An acidic surface interrupted by exposed hydrophobic side chains poses a double problem: a binder must cover the nonpolar groups without stranding carboxylates away from water or a polar partner. The site considered here, on the acyl carrier protein of Candidatus Firestonebacteria, is of this kind.

Target sequence: MMIDDLKTVISQTVDMKGKVIKPEIRFVEDLGADYLDMVEVEMAVEDKFNIEILSDKNIVNIKTVADLIKIIKEKKDIQEALV

Starting antibody Fv: VH: EVQLVQSGAEVKKPGESLKISCKGSGYTSTDTFIGWVRQMPGKGLEWMGVIDPSAGVTRYSPSFQGQVTISADKSISTAYLQWSSLKASDTAMYYCARGAANILFIPSTWDMDVWGKGTTVTVSS VL: QSVLTQPPSASGTPGQRVTISCSGSSSLDPSNNFYWYQQLPGTAPKLFIYRNTRLASGVPDRFSGSKSGTSASLAISGLRSEDEADYYCAAKDKRLRAFVFGTGTKVTVL

Predicted starting complex, target first:
């Protein structure tokens, strides 16, 4: 479920260059993403998952799809704990 | 209230330099991205590029790369569009627009939701 | 050649439904999101539809957007005289990392 939603979000924002979304995919090295591409990915993730990422200055720490998955899970766990 | 105030109309000759401005108000407490759009007389819209003033990062449309300079001074909430040597083909209306990165219904850097009124630039010999 | 091609014009009488097509070139990714802008005569453009189907704030719900592959459509139900404007689709060209506007459609209300 989460990986399928991430496939949709990433493919709508970044050129996949014929690659399949997997946790080990690197945004810069494999997809050629730059700073503004990563901002757009993070905004689309925030919209899709109803979480807040950009305020935590995490852009520089997100290198792979697995890093996004980790951050989404962490933010979802925090939201559940506060409810 | 968020507003973008653009500098006044310009009449120039080919070869002259020009720098036009886009000053924001009501958004200095939020990060935002400023895009520039050209509209030649009687023609459609053309995206020129975007800047993130907080990071100092700029991206250009390939059609405008090397033709213009997009810059910003975040201390005065102002973005700029600049030519080193104007051509008659630069005659157009130039709009600035913003996308708000921190709103829940997120306009991305590509969702331009607040627009300036435009700056008319006329370049004639 | 334009990446996003629209018909140059469309027209209808008050109350009619008008649709505007936006045809993406073969270079456009089928997963792409589409945006729609209205430009009233002598004014700046205004965002109406974002991410294919979502209405921007303050836009009447008689406007709707849809997407099919590399193509998009804007529909105006219950056409009114104030809808007379130019309409532009837009999308990100992911390979060029550039935003692109369509060729534009002038809507006339008869």
């Amino acid at each position: 479920m989460m990986i399928d939603d991430l496939k949709t979000v990433i493919s709508q924002t970044v050129d996949m260059k014929g690659k399949v979304i997997k946790p080990e995919i690197r945004f810069v090295e494999d997809l050629g993403a730059d700073y503004l591409d990563m901002v757009e990915v993070e905004m689309a993730v925030e919209d899709k998952f109803n979480i807040e990422i950009l305020s935590d200055k995490n852009i520089v720490n997100i290198k792979t799809v697995a890093d996004l998955i980790k951050i989404i899970k962490e933010k979802k766990d925090i939201q559940e704990a506060l409810v | 209230e968020v507003q973008l105030v653009q500098s006044g109309a310009e009449v120039k000759k080919p070869g002259e330099s020009l720098k036009i401005s886009c000053k924001g108000s009501g958004y200095t407490s939020t990060d935002t991205f400023i895009g520039w759009v050209r509209q030649m007389p009687g023609k459609g819209l053309e995206w020129m590029g975007v800047i993130d003033p907080s990071a100092g990062v700029t991206r250009y449309s390939p059609s405008f790369q090397g033709q213009v300079t997009i810059s910003a001074d975040k201390s005065i909430s102002t973005a700029y569009l600049q030519w080193s040597s104007l051509k008659a083909s630069d005659t157009a209306m130039y709009y600035c627009a913003r996308g708000a990165a921190n709103i829940l219904f997120i306009p991305s850097t590509w969702d331009m939701d607040v627009w300036g009124k435009g700056t008319t630039v006329t370049v004639s010999s | 050649q334009s990446v996003l091609t629209q018909p140059p014009s469309a027209s209808g009488t008050p109350g009619q439904r008008v649709t505007i097509s936006c045809s993406g070139s073969s270079s456009l990714d089928p997963s792409n999101n589409f945006y729609w802008y209205q430009q009233l005569p002598g004014t700046a453009p205004k965002l109406f539809i974002y991410r294919n189907t979502r209405l921007a704030s303050g836009v009447p719900d008689r406007f709707s957007g849809s997407k099919s592959g590399t193509s998009a459509s804007l529909a105006i139900s219950g056409l009114r005289s104030e809808d007379e404007a130019d309409y532009y689709c837009a999308a990100k060209d992911k390979r060029l990392r550039a935003f692109v506007f369509g060729t534009g459609t002038k809507v006339t209300v008869l």

HC and LC denote the antibody's heavy and light chains, each numbered sequentially; residues without a chain label belong to the target. All structures and outcomes are computed from models of the complex, and none is measured.

## Trial 1: HC 31 and 52

HC Asp31→Trp replaces a residue with no stable contact, and HC Asp52→Leu replaces one that hydrogen-bonds to and rests against Tyr35. The variant far outperforms the starting design in silico and becomes the current lead. The pose shifts: HC Trp31 lies against Val39, Leu54, Ser55, Asp56 and Ile59, and HC Leu52 against Tyr35 and Leu36. Burying nonpolar surface and removing two negative charges near an acidic target probably both help, although the changes cannot be credited separately.

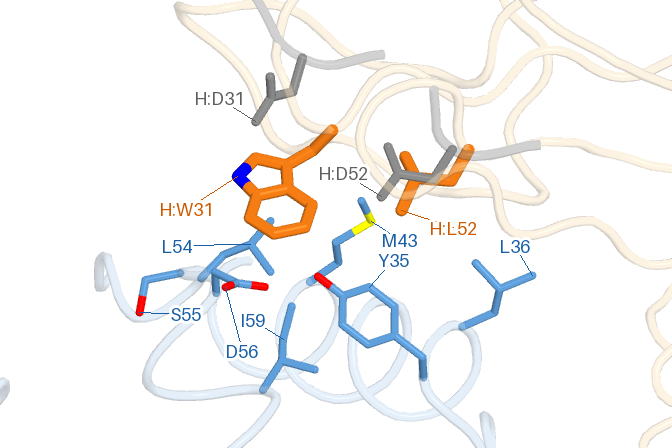
HC Asp31→Trp and HC Asp52→Leu near Tyr35, Leu36, Leu54 and Ile59, with old side chains gray, new ones orange and target residues blue. These views use one predicted model apiece and draw its polar contacts as dashes; the text counts only contacts that most of the models share.

## Trial 2: HC 33 and 107, LC 31

HC Phe33→Tyr, HC Pro107→Ile and LC Ser31→Arg are combined. HC Phe33 contacts Leu36, Val39 and Met43; HC Pro107 contacts Met43; LC Ser31 touches Ser11 and Gln12, hydrogen-bonding to the Ser11 backbone. Predicted binding is greatly reduced, and the changes are dropped. HC Tyr33 loses Met43, HC Ile107 only grazes it, and LC Arg31 retains just its packing against Ser11. These losses plausibly outweigh a new contact between HC Trp31 and Met43.

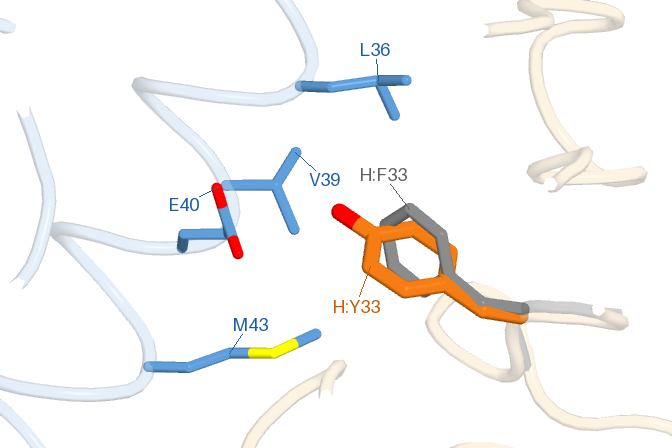
HC Phe33→Tyr near Leu36, Val39, Glu40 and Met43.

## Trial 3: LC 97

LC Arg97→Lys alters a residue that hydrogen-bonds to the Gly32 backbone and forms a salt bridge with Asp37. The change is predicted to strengthen binding and is kept. Lysine preserves both interactions and adds a bridge to Asp34. Since the charge is the same, its compact ammonium group may simply fit better between the carboxylates.

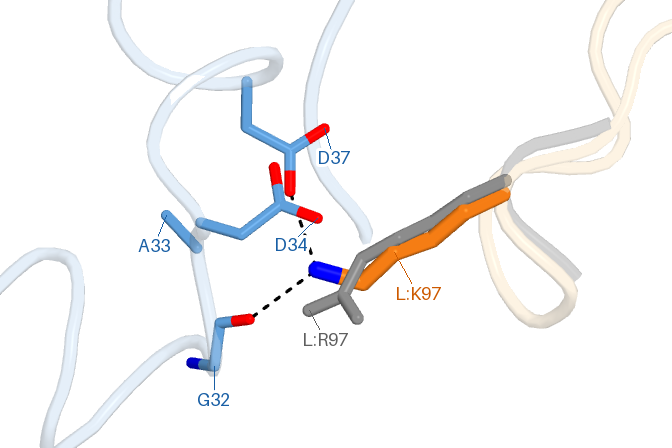
LC Arg97→Lys near Gly32, Asp34 and Asp37.

## Trial 4: LC 51

LC Arg51→Pro removes a salt-bridge partner of Asp47. Predicted binding is essentially unchanged, and the current lead stands. Proline makes no lasting contact, so this bridge appears dispensable, perhaps because LC Arg54 can also pair with Asp47.

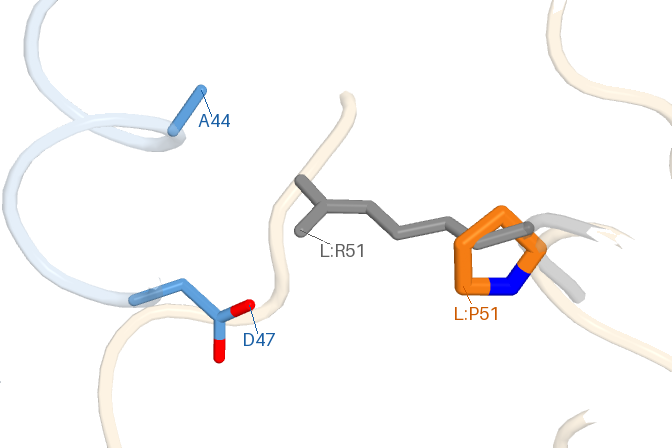
LC Arg51→Pro near Ala44 and Asp47.

## Trial 5: HC 59 and 101

HC Arg59→Phe accompanies HC Ala101→Val. The arginine bridges Asp34 and Asp37 and lies against Leu36, while the alanine skims Met43. The variant severely underperforms in silico and is discarded. Its placement is too uncertain to assign contacts, but phenylalanine cannot pair with carboxylates, a likely source of the loss.

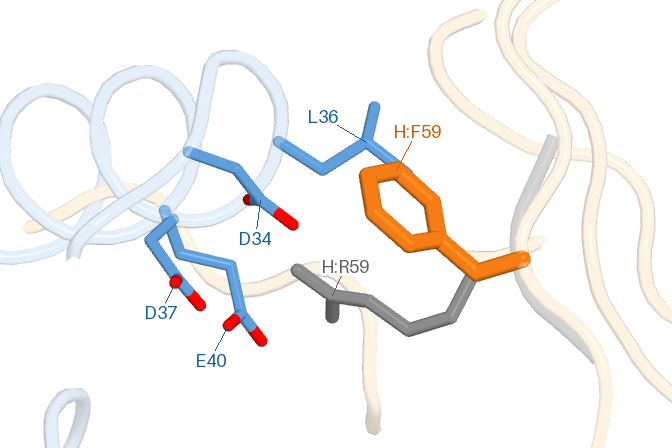
HC Arg59→Phe overlaid on the earlier pose, near Asp34, Leu36, Asp37 and Glu40.

## Trial 6: HC 58 and 59

HC Arg59→Phe, again removing the bridges to Asp34 and Asp37, is paired with HC Thr58→Leu, at a residue that grazes Leu36. The pair is predicted to weaken binding greatly and is rejected. Again no reliable complex emerges. The shared loss of arginine is the probable cause, although it is never tested alone.

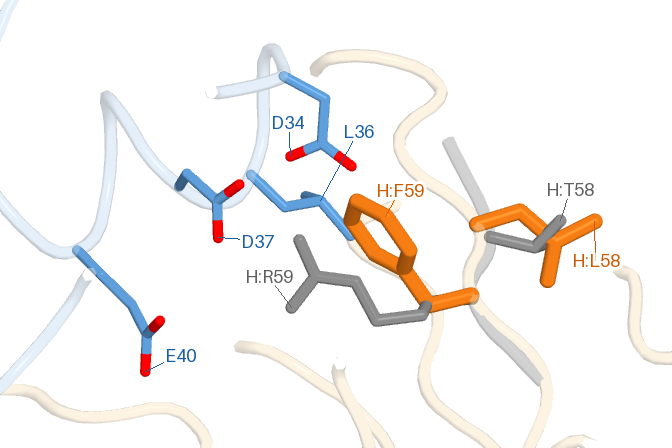
HC Arg59→Phe and HC Thr58→Leu overlaid on the earlier pose, near Asp34, Leu36 and Asp37.

## Trial 7: HC 50 and 58

HC Val50→Ile and HC Thr58→Ile enlarge two residues at the fringe of Leu36. The variant roughly matches the current lead in silico and is not adopted. HC Ile50 remains marginal and HC Ile58 has no persistent contact; HC Val57 gains Tyr35 while HC Trp31 loses Asp56. Neither isoleucine seems to bury much additional target surface.

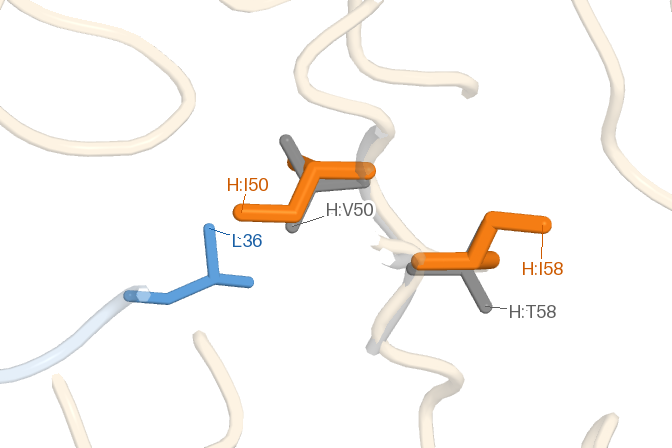
HC Val50→Ile and HC Thr58→Ile near Leu36.

## Trial 8: HC 102 and 109, LC 94

The changes are HC Asn102→Gly, HC Thr109→Pro and LC Lys94→Asn. The HC residues lightly touch Glu46 and Glu40, respectively; the lysine hydrogen-bonds to the Ser11 backbone and lies along Thr13, Val14 and Asp15. Predicted binding stays about level, so none is retained.

LC Asn94 reproduces the lysine's contacts, suggesting that charge is unnecessary there. HC Gly102 disengages and HC Pro109 grazes Met43. Elsewhere, HC Ile106 gains packing against Met43 and LC Lys92 against Glu40, while the LC Ser31 hydrogen bond moves to the Ser11 side chain.

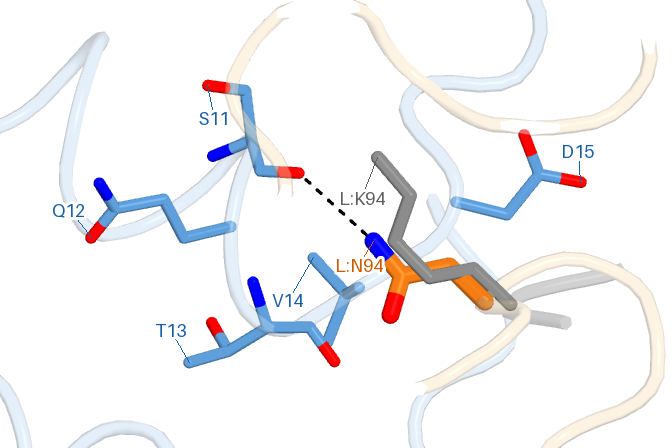
LC Lys94→Asn beside Ser11 through Asp15.

## Trial 9: HC 109, LC 51

HC Thr109→Ser trims a residue bordering Glu40, and LC Arg51→Leu removes a bridge to Asp47. The combination is about neutral in silico and is set aside. HC Ser109 hydrogen-bonds to Glu40, which also gains a bridge from HC Arg59. LC Leu51 only brushes Asp47, against which HC Pro107 now rests. The gains may offset the loss, or each may matter little.

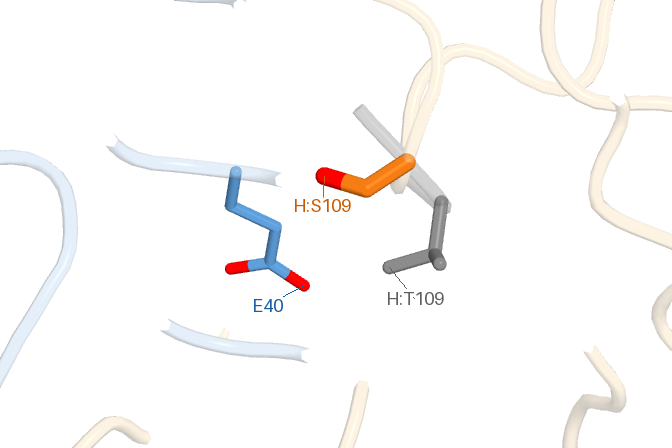
HC Thr109→Ser near Glu40.

## Trial 10: HC 106 and 109, LC 51

HC Ile106→Asn, HC Thr109→Ile and LC Arg51→Lys replace, respectively, a residue without stable contact, one grazing Glu40 and one bridging Asp47. Predicted binding is improved, and all three enter the current lead. HC Ile109 packs against Glu40 and Met43, HC Asn106 skims Met43, and LC Lys51 keeps the bridge. The added packing is a plausible explanation, but no variant isolates it.

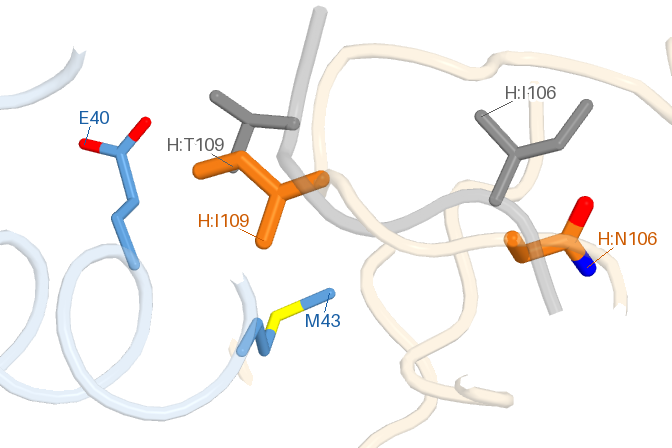
HC Thr109→Ile and HC Ile106→Asn near Glu40 and Met43.

## Trial 11: HC 58 and 108

HC Thr58→Asn and HC Ser108→Ile alter residues in slight contact with Leu36 and Met43, respectively. This variant underperforms in silico and is dropped. HC Asn58 still grazes Leu36, while HC Ile108 has no consistent partner. These small differences do not explain the decline.

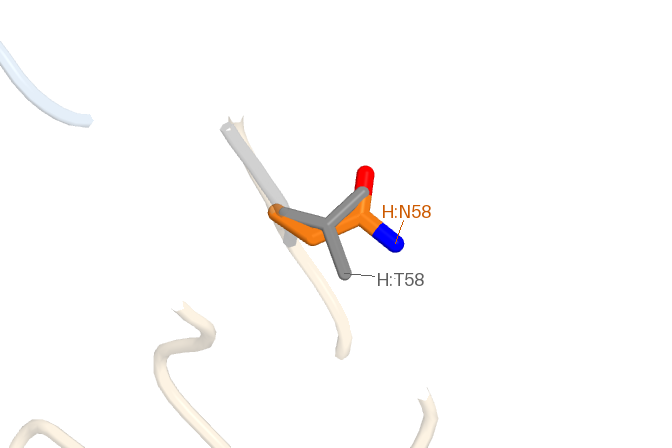
HC Thr58→Asn, with no target residue close enough to show.

## Trial 12: HC 105, LC 33

HC Phe105→Tyr modifies a ring with no stable contact, and LC Asn33→Leu a residue just reaching Gln12. With predicted binding about the same, the current lead remains. HC Tyr105 stays unengaged, LC Leu33 settles against Gln12, and HC Ile109 loses Met43, possibly an even trade.

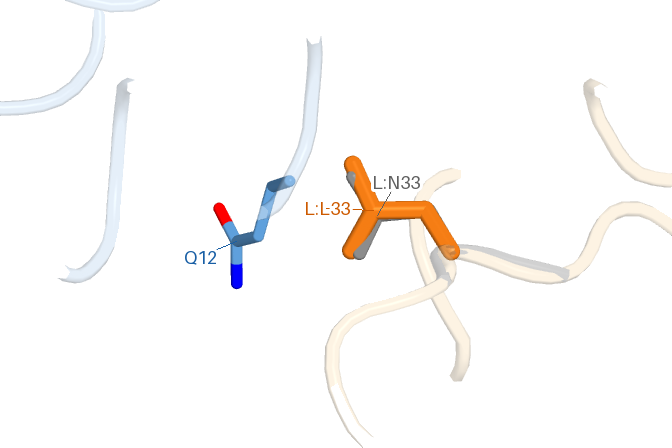
LC Asn33→Leu near Gln12.

## Trial 13: LC 33

LC Asn33→Leu is tested alone, at the edge of Gln12. It has no appreciable effect on predicted binding and is not kept. Leucine again meets Gln12 while HC Ile109 loses Met43, so this exchange does not require the tyrosine.

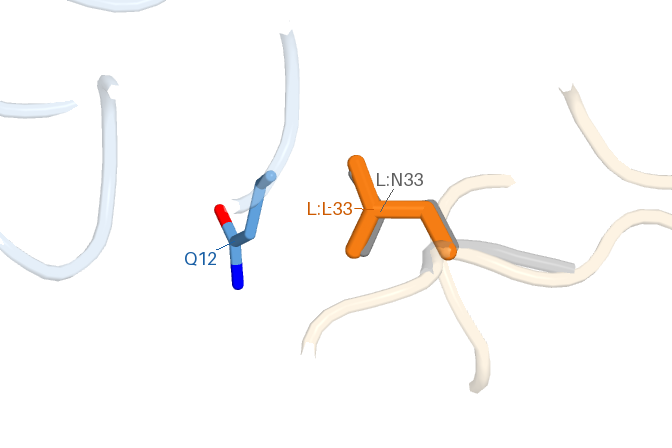
LC Asn33→Leu beside Gln12.

## Trial 14: HC 58 and 105, LC 33

HC Thr58→Ile, HC Phe105→Tyr and LC Asn33→Leu are combined; the threonine grazes Leu36, the asparagine grazes Gln12, and the phenylalanine lacks a regular partner. The variant performs much like the current lead in silico and does not replace it. HC Ile58 disengages, HC Tyr105 brushes Asp47, and LC Leu33 rests against Gln12. HC Ile109 keeps Met43 here, suggesting that the Gln12 packing itself adds little.

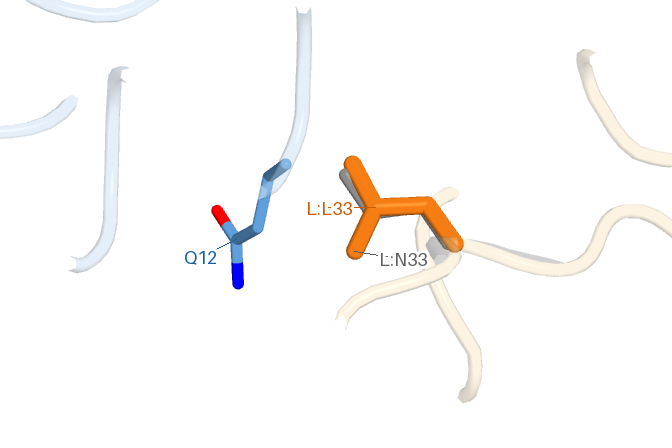
LC Asn33→Leu shown with Gln12.

## Trial 15: HC 58, LC 33

HC Thr58→Ile and LC Asn33→Leu revisit the glancing contacts with Leu36 and Gln12. Predicted binding is effectively unchanged, and neither is carried forward. Leucine again packs against Gln12 and isoleucine loses touch with Leu36, consistent with both positions being peripheral.

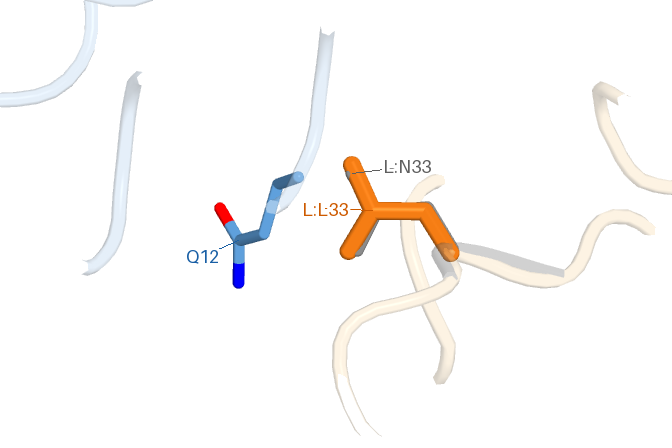
LC Asn33→Leu next to Gln12.

## Trial 16: HC 105

HC Phe105→Tyr alone adds a hydroxyl to a ring lacking stable contact. The result is a near tie in silico, and phenylalanine stays. Tyrosine finds no lasting partner either, which probably explains the tolerance.

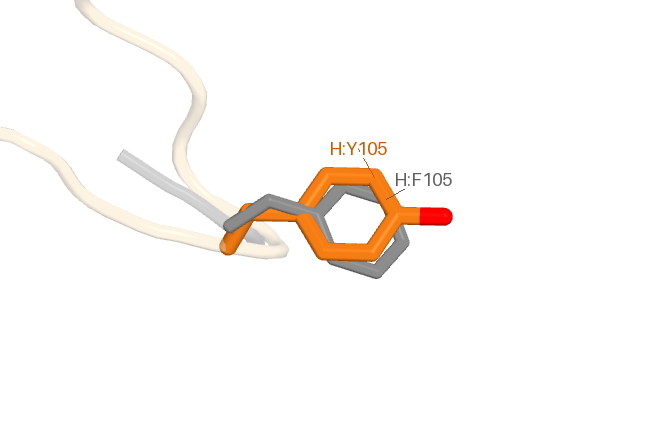
HC Phe105→Tyr, with no target residue near enough to draw.

## Final design and site preferences

The best design comes from trial 10 and far outperforms the start in silico, with a confidently modelled interface. It carries HC Asp31→Trp, HC Asp52→Leu, HC Ile106→Asn, HC Thr109→Ile, LC Arg51→Lys and LC Arg97→Lys.

Final sequence: VH: EVQLVQSGAEVKKPGESLKISCKGSGYTSTWTFIGWVRQMPGKGLEWMGVILPSAGVTRYSPSFQGQVTISADKSISTAYLQWSSLKASDTAMYYCARGAANILFNPSIWDMDVWGKGTTVTVSS VL: QSVLTQPPSASGTPGQRVTISCSGSSSLDPSNNFYWYQQLPGTAPKLFIYKNTRLASGVPDRFSGSKSGTSASLAISGLRSEDEADYYCAAKDKRLKAFVFGTGTKVTVL

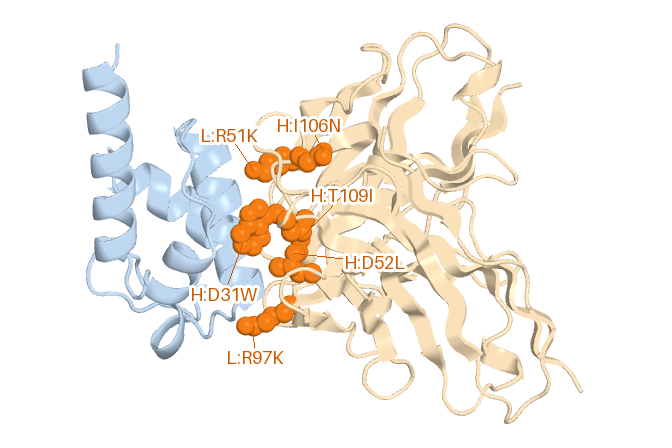
The final complex, with the target pale blue, the binder pale orange and changed side chains as orange spheres.

The predictions favor hydrophobic side chains over the target's nonpolar surface: HC Trp31 against Val39, Leu54 and Ile59, HC Phe33 and HC Leu52 against Leu36, and probably HC Ile109 beside Met43. They also favor cations at Asp34, Asp37 and Glu40, supplied by HC Arg59, LC Lys92 and LC Lys97, with lysine preferred to arginine at LC 97. Hydrogen bonds from HC Trp110 to Glu40, and from LC Ser31 and LC Lys94 to the Ser11 backbone, support the modelled interface.

Charge appears optional at LC 51 and LC 94, and the substitutions tried at HC 50, HC 105 and LC 33 bring little. The predictions argue most consistently against replacing HC Arg59 with phenylalanine. They also disfavor jointly enlarging HC Phe33, HC Pro107 and LC Ser31, and pairing HC Asn58 with HC Ile108.